The target is the bacterial type II toxin-antitoxin system MqsA family antitoxin.

Target sequence: MRCPICKQGETRPGKTTVTLHQAETVLMVRHVPAEVCQNCGEVYLSEEVAQELSDEAQEVSLKGVLLHVREYVSPVSS

Starting minibinder sequence: MKEKMMGFIIRAGDKEFLLFISKNIVKINVSPTGETAEIPFDEDFDKELEDFLRRNGLDDKDIEKFKIIAYSFLND

This is the structural model for those sequences.
């Protein structure tokens, strides 16, 4: 997509580590799919990915987990 | 593949600033310090956002990037 910040670059698929804090819980998910602008380097998450991570952080927080670290696993629904 | 982007990340030094954007609220998570904010999109939005980000070590350039992104998504 066209980068909304610089408006001159295009984003390309990449990976990033996302860390979320919810109450006392820290959720860290590695290799999260993201879009990275080739011109300015800004990193963007899709609505679906952002929602999934936010939901997981809340879920693990309710279980009383203090720290949860995992790799992002794309749905292999194929 | 046209996906609406609702998340934005800036890394500065040892910190990571994650922004989740809704129609009326911007949520920010700072790692590894654990600082969080929920900043409503109202008349004080710019000041509250700048104050939070600056306290957490972002420079004016990165703060401006957060503002641009928030307004872009909130006006979508």
């Amino acid at each position: 997509m066209r980068c909304p910040i610089c408006k001159q670059g295009e984003t390309r698929p990449g990976k990033t580590t996302v860390t979320l804090h919810q109450a006392e819980t820290v959720l860290m998910v590695r290799h999260v799919p993201a879009e990275v602008c080739q011109n300015c380097g800004e990193v963007y998450l899709s609505e679906e990915v952002a929602q999934e991570l936010s939901d997981e952080a809340q879920e693990v927080s309710l279980k009383g987990v203090l720290l949860h670290v995992r790799e992002y696993v794309s749905p292999v629904s194929s | 593949m046209k996906e609406k982007m609702m998340g934005f990340i800036i890394r500065a030094g040892d910190k990571e600033f994650l922004l989740f954007i809704s129609k009326n609220i911007v949520k920010i998570n700072v790692s590894p310090t654990g600082e969080t904010a929920e900043i409503p999109f109202d008349e004080d939005f710019d000041k509250e956002l700048e104050d939070f980000l600056r306290r957490n070590g972002l420079d004016d350039k990165d703060i401006e990037k957060f503002k641009i992104i928030a307004y872009s998504f909130l006006n979508d």

All structures and effects on binding described here are computed, not measured.

The first step, M5→Q in the binder, is predicted to be neutral. This loop methionine lies against target M1, E35, Y44, L45 and S46, whereas glutamine only grazes S46 and the helix beyond it. The contacts do not explain why this loss costs so little. The starting design remains the incumbent, the best so far, on which the next step builds.

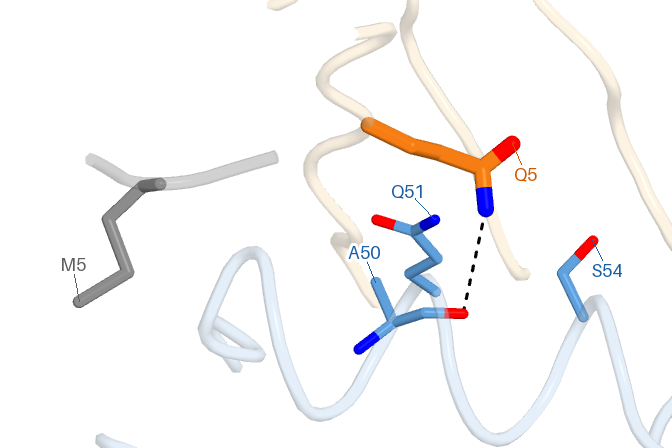
M5→Q near target A50, Q51 and S54, with the old binder overlaid on the new pose; the old side chain is gray, the new one orange and target residues blue. Throughout, dashed lines are the polar contacts of just the one model drawn; only those that persist from model to model count as bonds in the text.

S31→R + G34→A + S72→D is expected to reduce affinity and is dropped. In the incumbent, S31 on the third strand hydrogen-bonds to target H21, while binder G34 and S72 skim target H21 and P4, respectively. The variant cannot be placed reliably, so the cause is unclear.

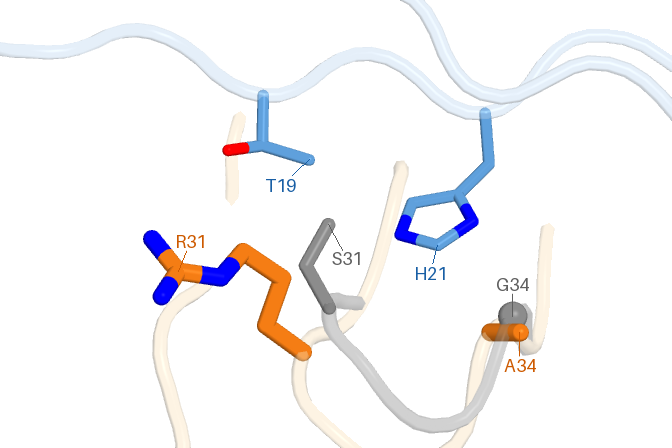
S31→R and G34→A beside target T19 and H21.

With I10→H, predicted binding is stronger. Isoleucine on the binder's first strand hardly reaches target E42, but histidine rests against it and forms a hydrogen bond. A polar donor plausibly suits this carboxylate better than a hydrocarbon does. H10 joins the incumbent.

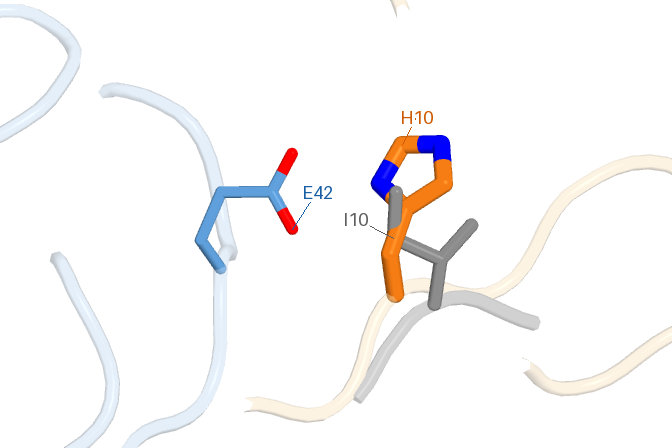
I10→H next to target E42.

E16→Q leaves predicted affinity essentially unchanged. The second-strand glutamate only brushes target T17 and T19, while glutamine, whose amide can donate a hydrogen bond, makes one to the T19 backbone. An extra bond need not bring a net gain, and the substitution is not kept.

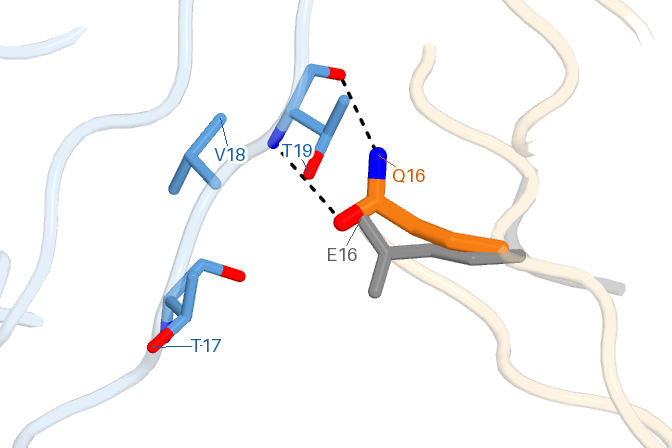
E16→Q alongside target T17, V18 and T19.

K4→Y + F8→L + H10→K + F20→L is predicted to be strongly deleterious. Binder F8, on the first strand, spans target I5, E42 and Y44, but leucine retains only Y44. Binder K10 forms a salt bridge with E42 as binder K65 loses its own. New contacts from binder Y4 and L20 to the target helix around A50 do not make up the difference. Losing the broad aromatic ring may matter, though no substitution is isolated, and the incumbent stands.

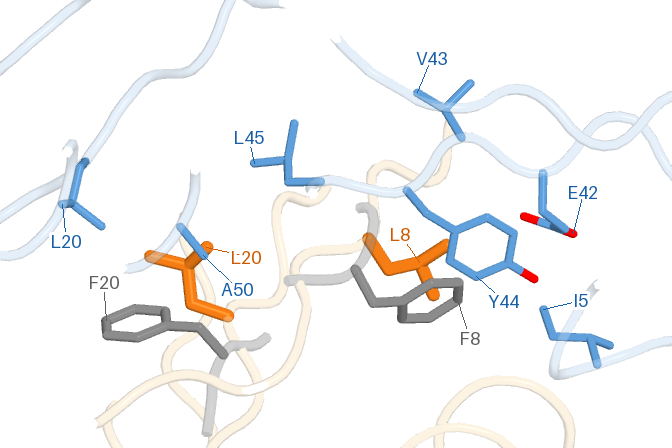
F8→L and F20→L among target I5, L20, E42, Y44 and A50.

For E3→L + S31→P + G34→A, predicted affinity decreases sharply, and the set is discarded. Binder positions 3 and 34 have little contact before or after. Proline at 31 touches target T19 and H21 but gives up serine's hydrogen bond to H21. Lacking a backbone NH, it may also unsettle the binder's sheet.

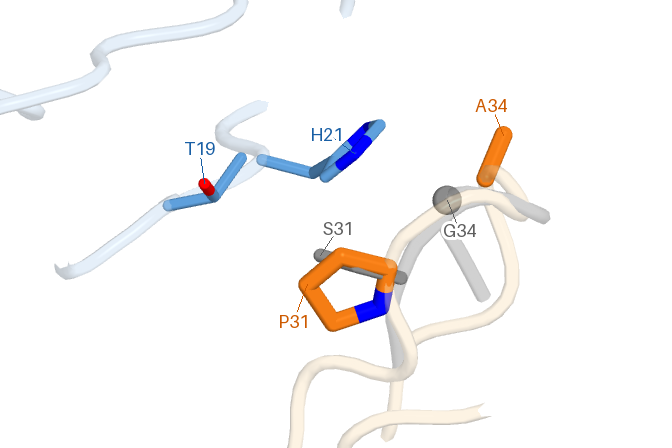
S31→P and G34→A near target T19 and H21.

The I9→A + L18→R + V30→D variant is expected to be a much weaker binder and is set aside. In the incumbent, I9 pairs backbones with target V43 and leans on it, while L18 covers target V18 and L20. No dependable pose emerges for the variant, but shrinking one nonpolar strand residue and charging two others could damage both interface and fold.

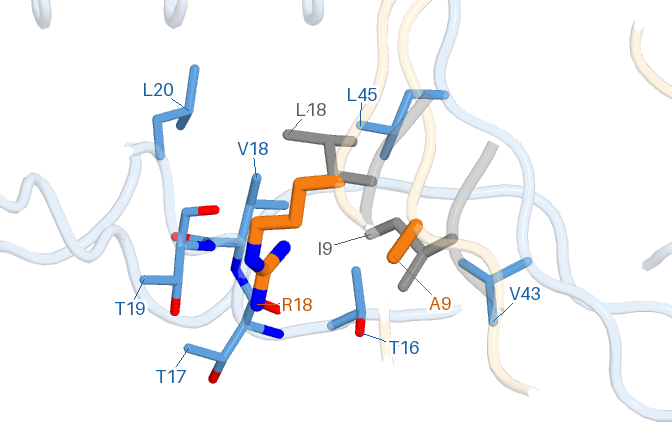
I9→A and L18→R, overlaid on the earlier design's pose, with target V18, L20, V43 and L45.

G7→V is predicted to be deleterious, so glycine stays. This first-strand position keeps its backbone hydrogen bond with target L45, and valine adds contacts with L45 and A50. However, binder M6 shifts from target E47 to Y44, suggesting that a side chain fits here only by displacing its neighbours.

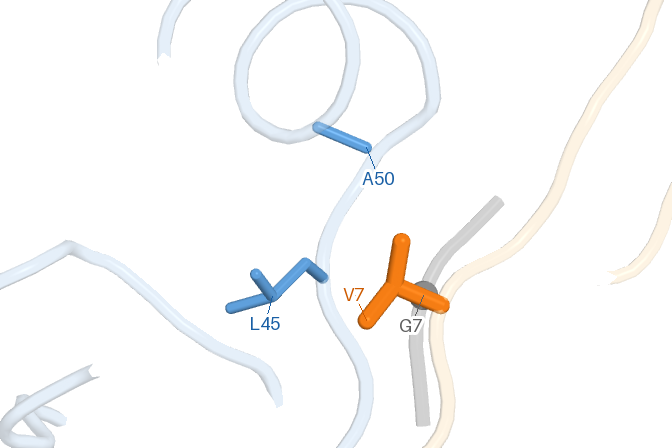
G7→V facing target L45 and A50.

Predicted binding is far weaker with G7→W + R11→Q + S31→N + K65→W, and none is retained. The incumbent's R11 hydrogen-bonds to target T16 and T17, its S31 bonds to target H21, and its K65 pairs with target E42. The variant's placement is too uncertain to show what survives, although crowding by tryptophan at binder position 7 would fit the valine result.

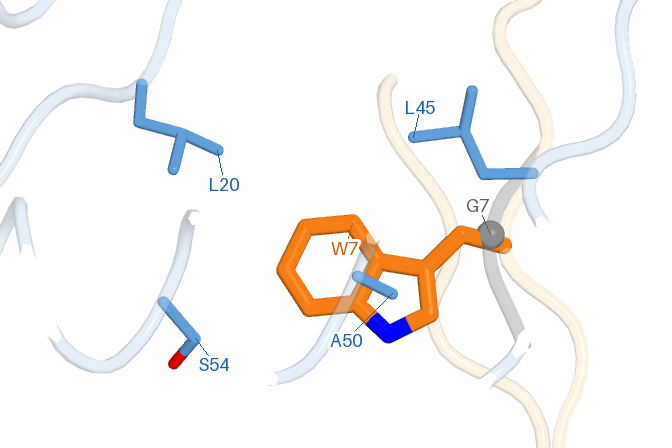
G7→W with target L20, L45, A50 and S54.

M1→S + E16→Q + S31→H + E50→K is expected to enhance affinity greatly. Binder H31 preserves the hydrogen bond to target H21 and lays its ring against T19 and H21. Binder Q16 also contacts T19 and bonds to its backbone, while binder positions 1 and 50 make no lasting target contact. Since E16→Q alone is neutral, histidine is the likeliest contributor, perhaps together with glutamine, but this step cannot separate them. All four enter the incumbent.

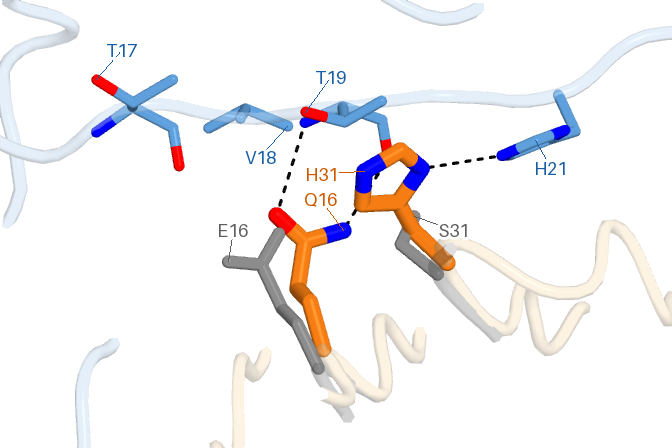
S31→H and E16→Q along target T17, V18, T19 and H21.

After F8→H, predicted affinity decreases. Histidine still meets target I5, E42 and Y44 and even adds a hydrogen bond to E42. The patch formed by I5 and Y44 probably prefers a larger, less polar ring, so binder F8 is kept.

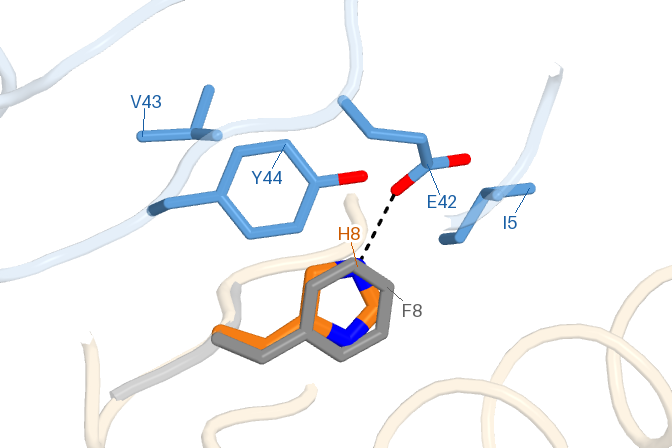
F8→H amid target I5, E42, V43 and Y44.

I9→S + Q16→G + K65→I is expected to reduce affinity substantially. Binder S9 maintains the backbone pairing with target V43 but no longer reaches L45, and binder G16 lets go of target T19. On the binder's second helix, I65 keeps contact with target I5 but cannot form the E42 salt bridge. Binder R11 also loses its hydrogen bonds to the target. These losses may add up, and the incumbent is unchanged.

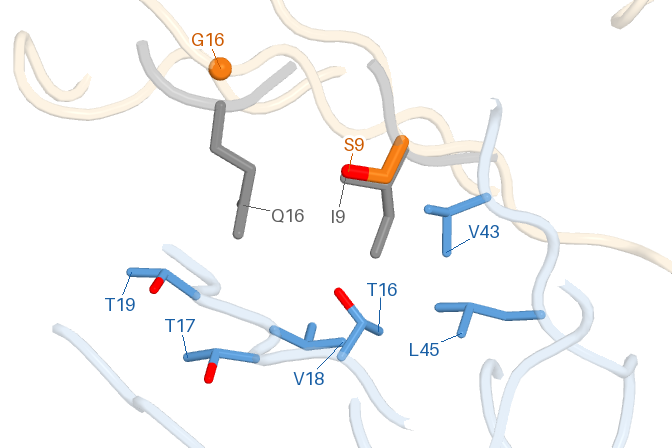
I9→S and Q16→G near target T16, T17, T19, V43 and L45.

G7→V, now applied to the updated incumbent, is predicted to be strongly deleterious and is again dropped. Valine touches target L45 and A50 as before, but binder K4 loses its backbone bond to target E47, and binder M5 moves from target M1 and E35 toward A50 and Q51. Once more, added bulk seems to push the preceding segment out of place.

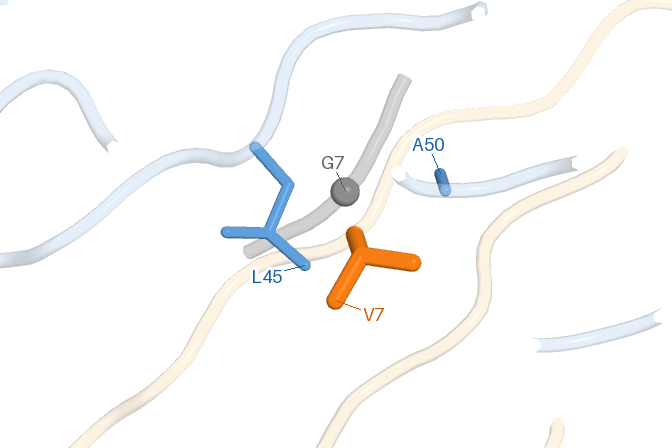
G7→V beside target L45 and A50.

M5→I + G7→F + I9→W yields what is expected to be a far weaker binder, which is not carried forward. The original residues lie along target V43 to S46, with binder G7 and I9 supplying backbone hydrogen bonds. Two large rings could obstruct that pairing, but there is no trustworthy structure to confirm it.

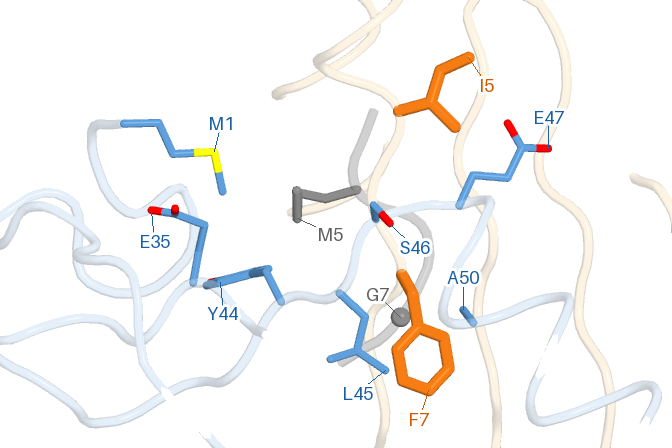
M5→I and G7→F with target M1, E35, Y44, L45 and A50.

M6→K + R11→K + F20→L is predicted to be beneficial, and all three pass into the incumbent. Binder K6 retains the backbone bond to target L45 and the contact with E47, where a positive charge may help, although no salt bridge appears. Binder K11 gives up arginine's bonds to target T16 and T17, and the new second-strand leucine touches target A50 instead of target L20 and S54. The contacts alone do not account for the gain.

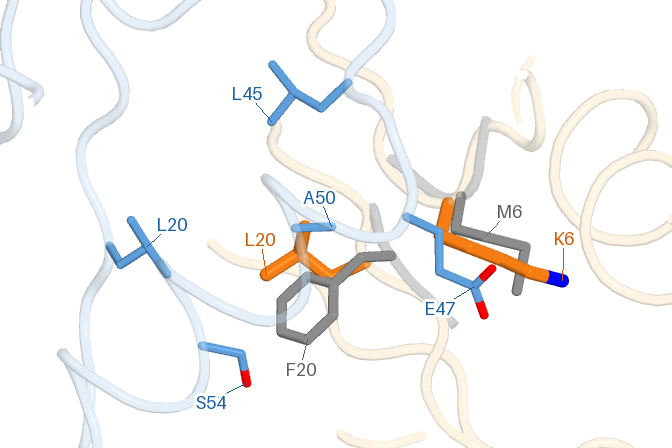
M6→K and F20→L near target L20, L45, E47, A50 and S54.

With F8→H + G13→N + I69→A, predicted binding is weaker, and the incumbent holds. Binder H8 again bonds to target E42, and loop position 13 stays clear of the target. Binder I69, on the second helix, covers target P4, I5 and Y44, whereas alanine reaches only I5. That loss may contribute, but F8→H could explain the result by itself.

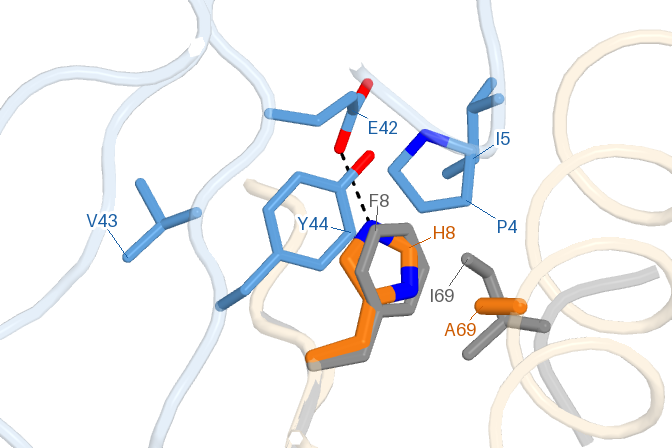
F8→H and I69→A around target P4, I5, E42 and Y44.

L20→D in the binder is predicted to be neutral and is not adopted. Leucine sits against target A50, while aspartate only skirts A50 and S54. Binder H10 and L18 also lose packing against target E42 and V18, respectively. Tolerance of so different a side chain suggests that this position contributes little.

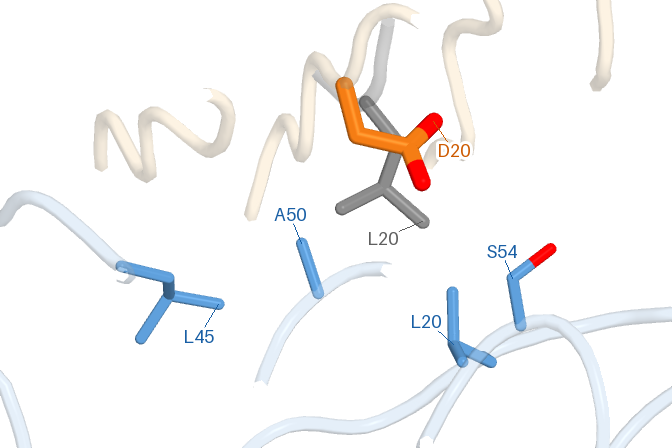
Binder L20→D near target L20, L45, A50 and S54.

H10→I is expected to reduce affinity sharply, so histidine remains. Isoleucine still touches target E42 but cannot hydrogen-bond to it, and binder I9 and L20 lose their contacts with target L45 and A50, respectively. This reversal supports the earlier inference that histidine's polar contact matters.

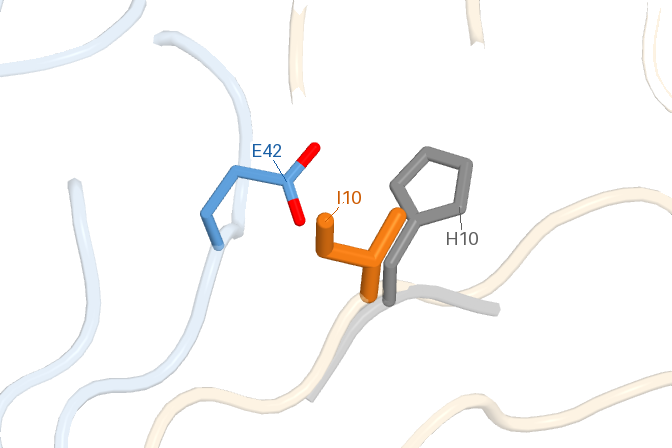
H10→I next to target E42.

The best design carries M1→S + M6→K + I10→H + R11→K + E16→Q + F20→L + S31→H + E50→K. Its interface is modelled with confidence, and its predicted binding is far stronger than that of the starting design.

Final sequence: SKEKMKGFIHKAGDKQFLLLISKNIVKINVHPTGETAEIPFDEDFDKELKDFLRRNGLDDKDIEKFKIIAYSFLND

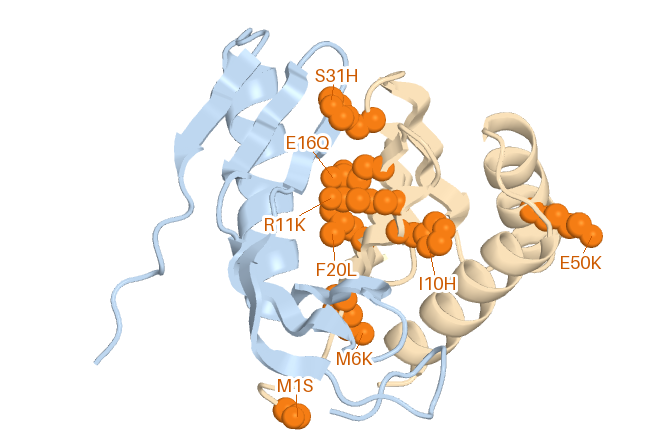
The final complex, with the target pale blue, the binder pale orange and side chains that differ from the start as orange spheres.

For this target, the predictions favor a binder strand whose positions 6, 7 and 9 pair with the backbone of target L45 and V43. That strand does best with glycine at 7, phenylalanine at 8 against target I5 and Y44, and histidine at 10 bonding to target E42. Combined substitutions suggest, less directly, nonpolar side chains at binder positions 9, 18 and 69, lysine at 65 to pair with target E42, and histidine at 31 against target T19 and H21. Binder positions 5 and 20 appear more forgiving. The predictions disfavor bulk at binder position 7 and a more polar ring at 8, and possibly proline at 31 or charges replacing binder L18 and V30.